The site on this Nmd3 N-terminal domain-containing protein from Candidatus Spechtbacteria posed a mixed chemical problem. An antibody had to cover a strand bearing aromatic, aliphatic and acidic side chains while also accommodating the positively charged lysines and arginine around it.

Target sequence: MENGIPSQPPRGNFGDFPQPKKDEQEFGPAKKDIIMCPACSAVYFEKSWHHYLEEYKYLNSEKDIRFELCPADEMKKKGLFEGQVTIENIPRGKGKEILNQIQNIGERAYKRDVLDRILDFHYLGDKIEVKTSENQLAISIAKEVSHAHKGSDMEVKFSEEEDVTRVRVWWTE

Starting antibody Fv: VH: EVQLQQSGPELVKPGASVKISCKASGYTSTYSYINWVKQSHGKNLEWIGLIRLDYGSTRYNQKFKGKATLTVDKSSRTAYMELLSLTSEDSAVYYCARIGFFQTYFDVWGAGTTVTVSS VL: DIQMTQTTSSLSASLGDRVTISCRASQDVDFLLHWYQQKPDGTVNLLIFYTDKLQSGVPSRFSGSGSGTDYSLTISNLEQEDIATYFCQQSWSAPRTFGGGTKLEIK

Co-folded model of the target and the binder:
Amino acid sequence: MENGIPSQPPRGNFGDFPQPKKDEQEFGPAKKDIIMCPACSAVYFEKSWHHYLEEYKYLNSEKDIRFELCPADEMKKKGLFEGQVTIENIPRGKGKEILNQIQNIGERAYKRDVLDRILDFHYLGDKIEVKTSENQLAISIAKEVSHAHKGSDMEVKFSEEEDVTRVRVWWTE
Amino acid sequence: EVQLQQSGPELVKPGASVKISCKASGYTSTYSYINWVKQSHGKNLEWIGLIRLDYGSTRYNQKFKGKATLTVDKSSRTAYMELLSLTSEDSAVYYCARIGFFQTYFDVWGAGTTVTVSS
Amino acid sequence: DIQMTQTTSSLSASLGDRVTISCRASQDVDFLLHWYQQKPDGTVNLLIFYTDKLQSGVPSRFSGSGSGTDYSLTISNLEQEDIATYFCQQSWSAPRTFGGGTKLEIK
């Protein structure tokens, strides 16, 4: 699973979905609707968003599917994020380990919660910049990187105007 | 499979502007940076800058600030590069290339767009 | 800017040969060194990323090595389809920079 994005997007043209038949209309009121995110295939039912799983196909046989962006993809459409991590002045020889560490943290977060993900990642030389849907993921990335690598400093700032948590991890050498 | 489709060749006069495109296709709801690379005289490759397809955020090689402007049409997954105030030194093949999520290298390249500036 | 130097601009070899293409950076680029193949028709493909990682679909006769400022691409058992120009590229520092290329020909 690369970058926490589902491997199977929704099928393309939405005209491929079946329409209700007359007999189906006679079986009583429709069951609770299922909402699917057209960008990441997350499924909303029972008051929460979940990963798309193969067993969810049979839920569709008796329910209408509606398409709405999940909260995380809505943030992305608007260019918003709750957390930002800037990892600066990375010592040579540390970059590969930190890169792998961030990927693993992001994968674990996304597996636990389809809405908890890395939205943006940029790595150039001694600097990594990460944007997250949840401010706690940004703090967790920074804490785990700082904990695993001696000599780093960490600073957390909350911007009330932007409603964003910004975390820095850096080395002074 | 991700593919990058670039617009066709351009022949333009000095002092004019040109806008070329790079359309991403395939199962790439993935968050990608589209980079632009200039190849002069069939040899020298120069990185121009990048744009993120879903946000539209940009980063430029300082050498090309004021020369190149990067934009994106998010709905069509198409990146654009506009070159301003063209001179003969801008005649080149321009590639778009992708950096995928968690990557720093160009894993997919377009076929290139030839821009010829003639007086 | 970090200058990337490929001192050999053109190289001739026979089918089946082992060929090594060198790339030198003006500064330590750590592991952030990549290799691309540009075919005669202008098609560009990634071969090696992060110094020594082989891109999916690239034959195992391609390999990369190096550290610090000195890197190399090795092609074992040279084949006709390997006629191309090979570029190294660093992603340690902005702007990203490329070597001047090494054109490989089969004699």

Numbering ran sequentially along each chain, not by an antibody scheme. Structures and binding effects alike were predictions, presumably sensible ones, and none was measured. Each step applied replacements to the running best, initially the starting design.

Step 1 combined light-chain D28F and Y50S, and predicted affinity fell. D28 had formed a salt bridge with target R92, and Y50 had rested against target L99. Phenylalanine lacked the charge and serine the bulk, so either could have been responsible, but the variant could not be placed reliably on the target. The starting design stayed.

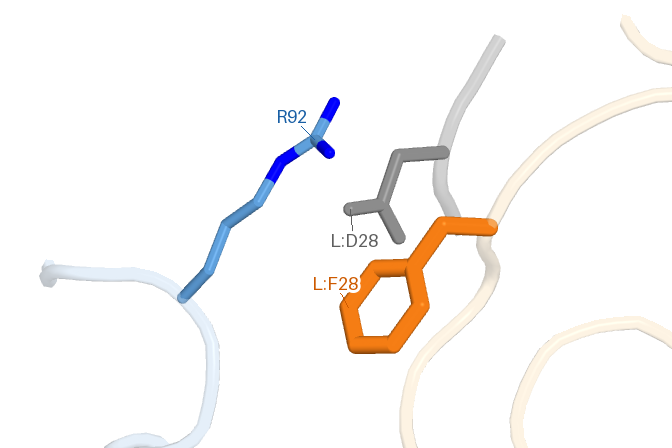
Light-chain D28F beside target R92, with the old side chain in gray, the new one in orange and the target in blue. Only one of the repeated predictions is pictured each time, with dashes for its possible hydrogen bonds; the text counts only contacts that most of the models share.

With heavy-chain Y27E and light-chain S91R in step 2, predicted affinity also fell. Y27 had lain against target P9, while S91 had only grazed target L124 and G125. No dependable binding arrangement emerged. Losing a ring or crowding an arginine into a serine's space might have explained it, and neither replacement was kept.

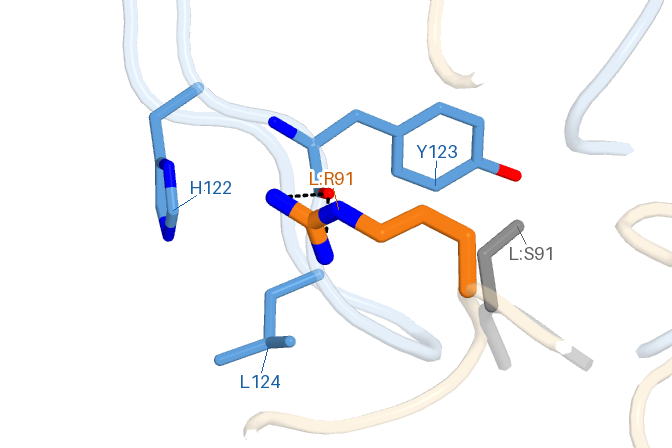
Light-chain S91R near target H122, Y123 and L124.

Heavy-chain T28N, in step 3, raised predicted affinity and entered the running best. Neither threonine nor asparagine touched the target consistently from this CDR-H1 position, so the contacts did not explain the gain.

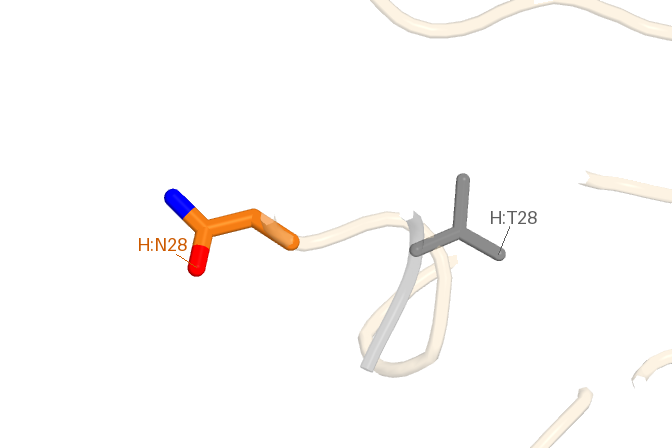
Heavy-chain T28N, with no target residue near enough to draw.

Step 4 introduced light-chain L32I, and predicted affinity fell sharply. The CDR-L1 leucine had packed against target Y123, whereas the isoleucine variant found no convincing fit. Since the two side chains are alike in size and hydrophobicity, shape probably mattered: isoleucine branches closer to the backbone. Leucine stayed.

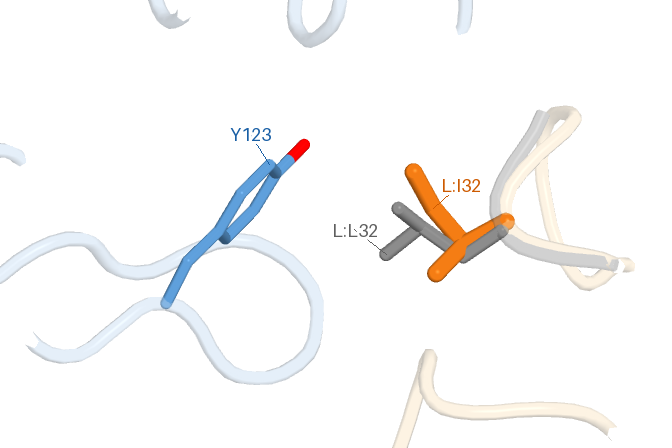
Light-chain L32I by target Y123, with the variant overlaid on the earlier design's pose.

After heavy-chain R59T in step 5, predicted affinity was about unchanged. The CDR-H2 arginine had leaned on target H122 and hydrogen-bonded to it, while threonine made no lasting contact. That interaction therefore seemed dispensable, although the replacement was not adopted.

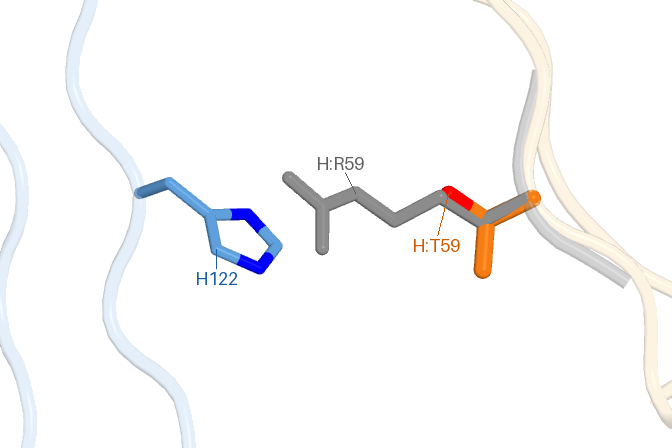
Heavy-chain R59T next to target H122.

Light-chain V29G, in step 6, brought a steep fall in predicted affinity and was discarded. Valine had merely brushed target R92, yet without it the model could not settle on a complex. Glycine gives a backbone extra freedom, so valine may have held CDR-L1 in shape for the neighbors that did engage the target.

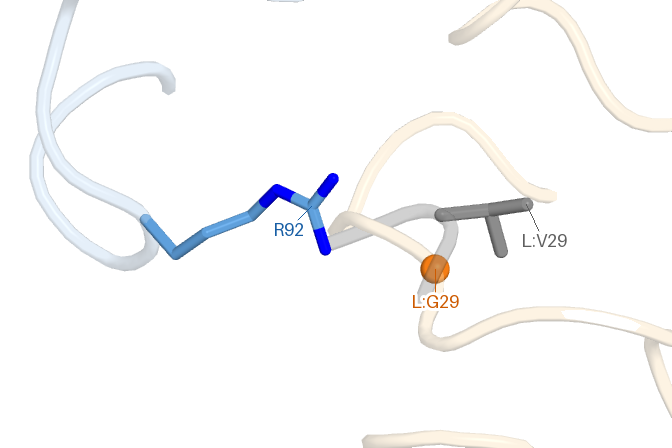
Light-chain V29G near target R92, with the variant superimposed on the earlier design's pose.

Step 7 paired heavy-chain Y31F with light-chain A94L, and predicted affinity rose. Y31 had hydrogen-bonded to target D73 and packed against target K76; phenylalanine, lacking the hydroxyl, only skimmed target K76 and D120. In CDR-L3, leucine met target L124 as alanine had, perhaps burying more nonpolar surface. The antibody also shifted: heavy-chain R52 left the like charge of target K76 and lost its hydrogen bond to the target L119 backbone, and heavy-chain R59 stopped packing against target H122. Neither replacement could be credited alone, and both were carried forward.

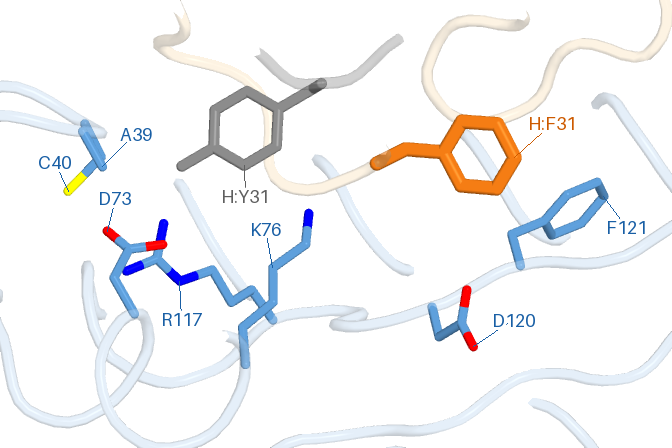
Heavy-chain Y31F among target residues including D73, K76 and D120.

In step 8, light-chain K53D raised predicted affinity and joined the running best. The CDR-L2 lysine had sat at the edge of contact with target K96, positive beside positive. Aspartate formed a salt bridge with it instead, and light-chain Y50 gained packing against the same target lysine. Turning repulsion into attraction was the likely reason for the gain.

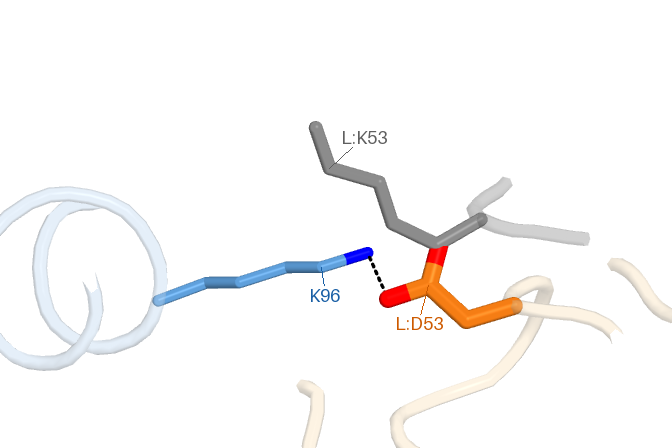
Light-chain K53D beside target K96.

Heavy-chain T104L and light-chain R96K, in step 9, left predicted affinity roughly level and were not retained. In CDR-H3, leucine lay against target Y123 just as threonine had. In CDR-L3, lysine gave up the arginine's faint contact with target Y123 and L124. The extra nonpolar bulk brought no evident benefit in this pairing.

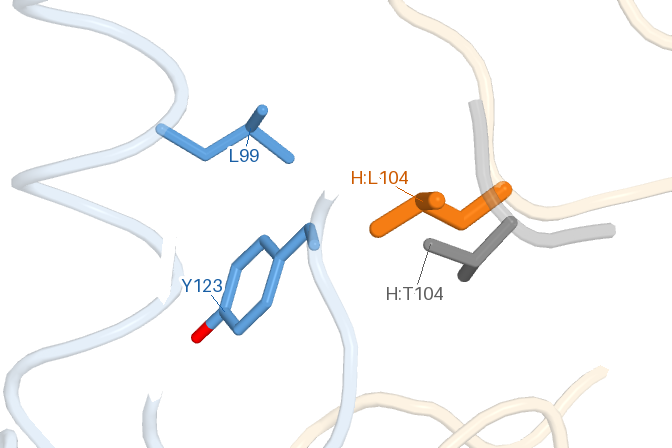
Heavy-chain T104L with target L99 and Y123.

Step 10 tried heavy-chain Y27L, and predicted affinity held steady. Although the tyrosine had touched target P9 in the starting design, it had no stable contact by this point, and leucine made none either. The ring appeared unnecessary here, but the running best kept it.

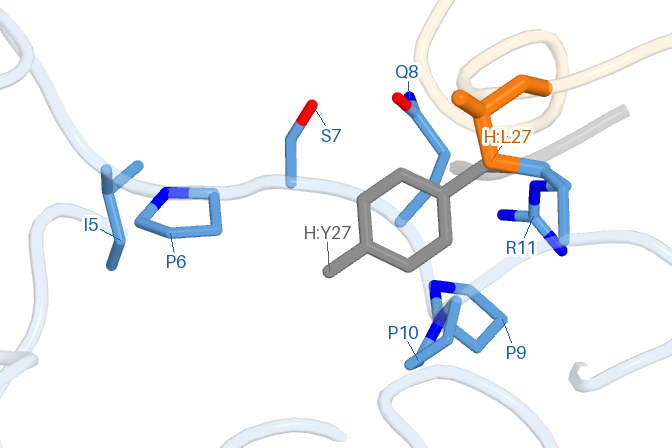
Heavy-chain Y27L alongside the target stretch from I5 to R11.

When step 11 combined heavy-chain F102W with light-chain W92N, predicted affinity fell. The larger CDR-H3 ring kept contact with target Q103, I118 and F121 and also reached I102. In CDR-L3, asparagine preserved the backbone hydrogen bond to target G125 but lost the tryptophan's packing over target R92, G125 and D126. The antibody moved, and heavy-chain T104 came away from target Y123. The lost packing plausibly outweighed any gain, though the replacements were not tested separately. Both were dropped.

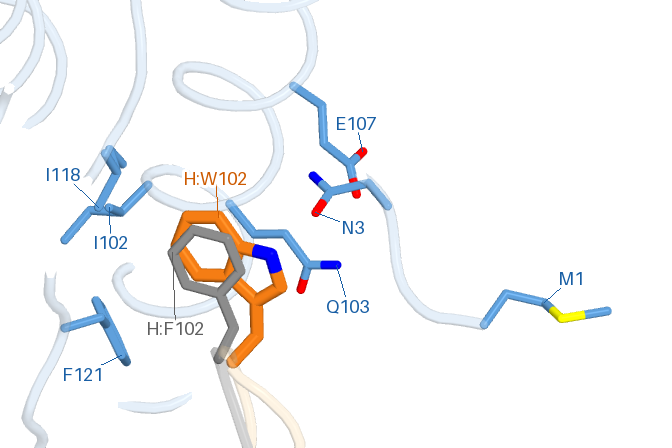
Heavy-chain F102W among target residues including I102, Q103, I118 and F121.

Step 12 made heavy-chain R52Q and light-chain Y50V, and predicted affinity fell a long way. R52, again near target K76, had formed a salt bridge with target D120 and a hydrogen bond to the target L119 backbone; glutamine held on to neither. Valine still packed against target K96 and L99 and added a hydrogen bond to K96 through its own backbone. The arginine's loss was thus the likelier cause, though unproven, and the pair was set aside.

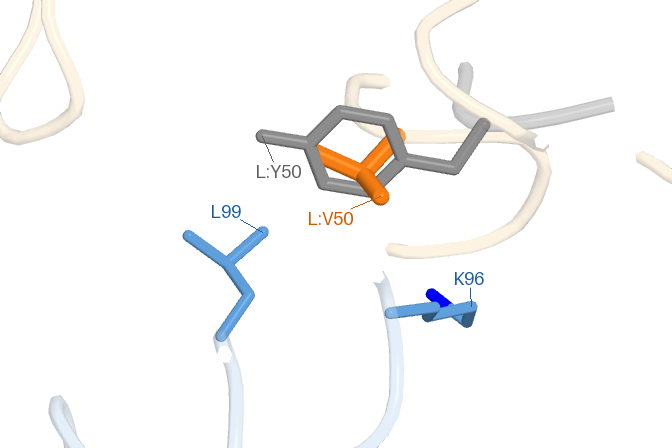
Light-chain Y50V with target K96 and L99.

With heavy-chain R98K and light-chain D30Q in step 13, predicted affinity fell steeply, leaving the running best as it was. R98 had made no consistent target contact, while D30 had packed against target R92 and hydrogen-bonded to the target G93 backbone. The variant had no trustworthy placement, and this step alone could not apportion the loss.

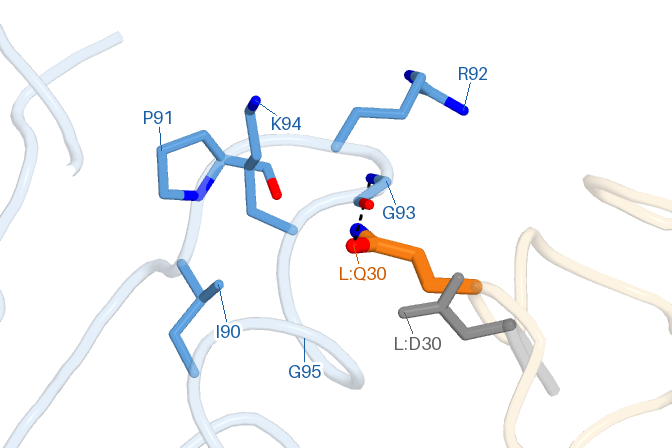
Light-chain D30Q beside the target segment from I90 to G95.

Step 14 tested light-chain D30Q by itself, and predicted affinity again fell steeply. The complex was once more poorly defined, so this replacement sufficed to account for the previous loss, without establishing that heavy-chain R98K was harmless. Glutamine is longer and neutral, and probably could not reproduce the aspartate's close fit at target R92 and G93. Aspartate remained.

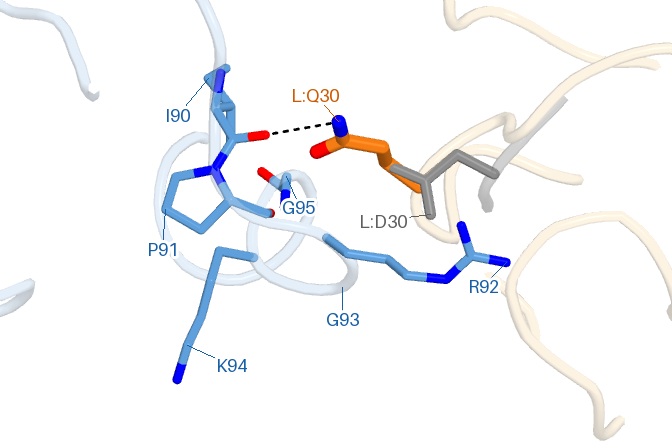
Light-chain D30Q near target R92, G93 and their neighbors.

Heavy-chain Y33H and light-chain D28E, in step 15, made little difference to predicted affinity and were not carried forward. Histidine lost the tyrosine's hydrogen bond to target D120. Glutamate kept the salt bridge to target R92, though not the packing or backbone hydrogen bond. This suggested that charge mattered more than exact length at light-chain position 28.

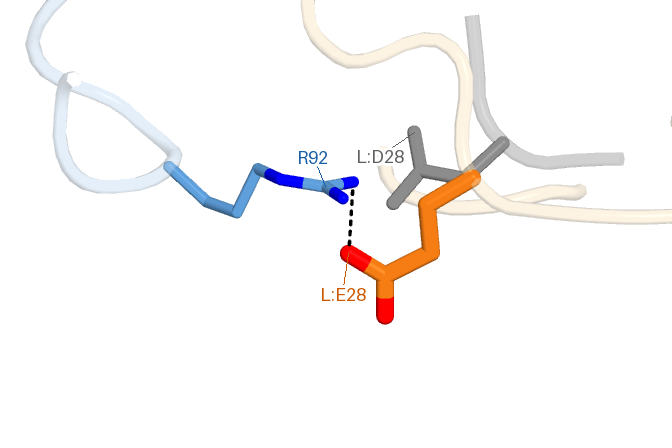
Light-chain D28E next to target R92.

In step 16, light-chain F31I produced a large fall in predicted affinity and was rejected. The CDR-L1 ring had spanned target G95, K96 and Y123, whereas isoleucine engaged nothing steadily. The antibody shifted, breaking the hydrogen bond from heavy-chain Y55 to the target K76 backbone and the salt bridge between light-chain D52 and target K96. The flat ring seemed to help seat the whole Fv.

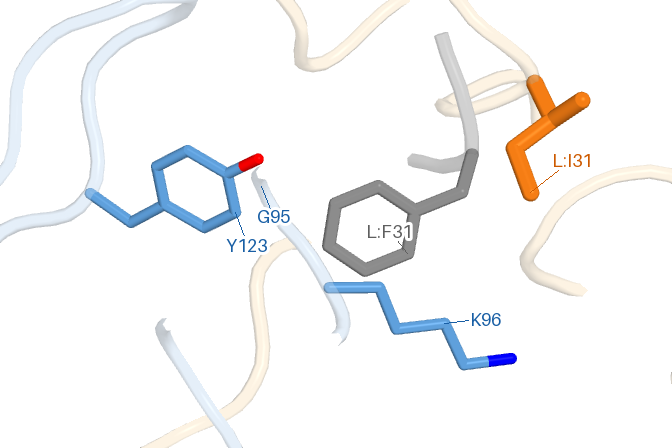
Light-chain F31I with target G95, K96 and Y123.

The overall best was the design from step 8, carrying heavy-chain T28N and Y31F and light-chain K53D and A94L. Its predicted affinity was far above that of the start, and its interface was modelled with moderate confidence.

Final design: VH: EVQLQQSGPELVKPGASVKISCKASGYNSTFSYINWVKQSHGKNLEWIGLIRLDYGSTRYNQKFKGKATLTVDKSSRTAYMELLSLTSEDSAVYYCARIGFFQTYFDVWGAGTTVTVSS VL: DIQMTQTTSSLSASLGDRVTISCRASQDVDFLLHWYQQKPDGTVNLLIFYTDDLQSGVPSRFSGSGSGTDYSLTISNLEQEDIATYFCQQSWSLPRTFGGGTKLEIK

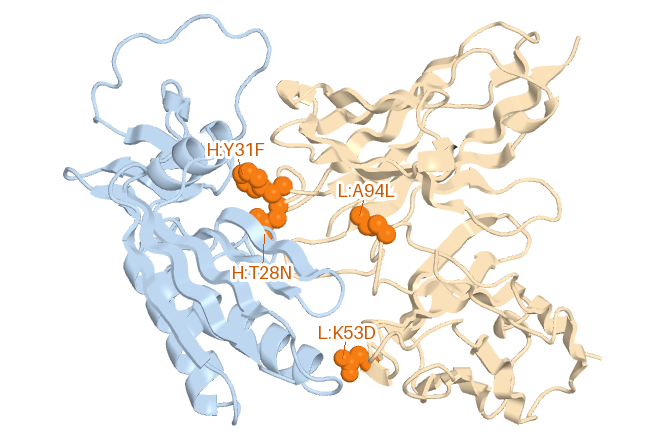
The final complex, with the target in pale blue, the antibody in pale orange and the side chains that differ from the start as orange spheres.

Overall, the predictions favored closely fitted nonpolar side chains flanked by complementary charges. CDR-L1 was especially sensitive, preferring light-chain V29 as a probable loop support, the short acid D30 at target R92 and G93, and aromatic F31 and leucine L32 against target Y123. Acids suited light-chain positions 28 and 53, opposite target R92 and K96 respectively. Paired replacements pointed less firmly to positive heavy-chain R52 at target D120, a broad light-chain W92 ring over target G125, and nonpolar heavy-chain F31 and light-chain L94 at target K76 and L124. Heavy-chain F101 and F102 covered the target around I118 and F121, though neither was tested alone. The predictions argued against a positive charge facing target K96 and against adding flexibility, altering branching, swapping the short acid for an amide or removing the ring within light-chain positions 29 to 32, even where a replacement looked conservative.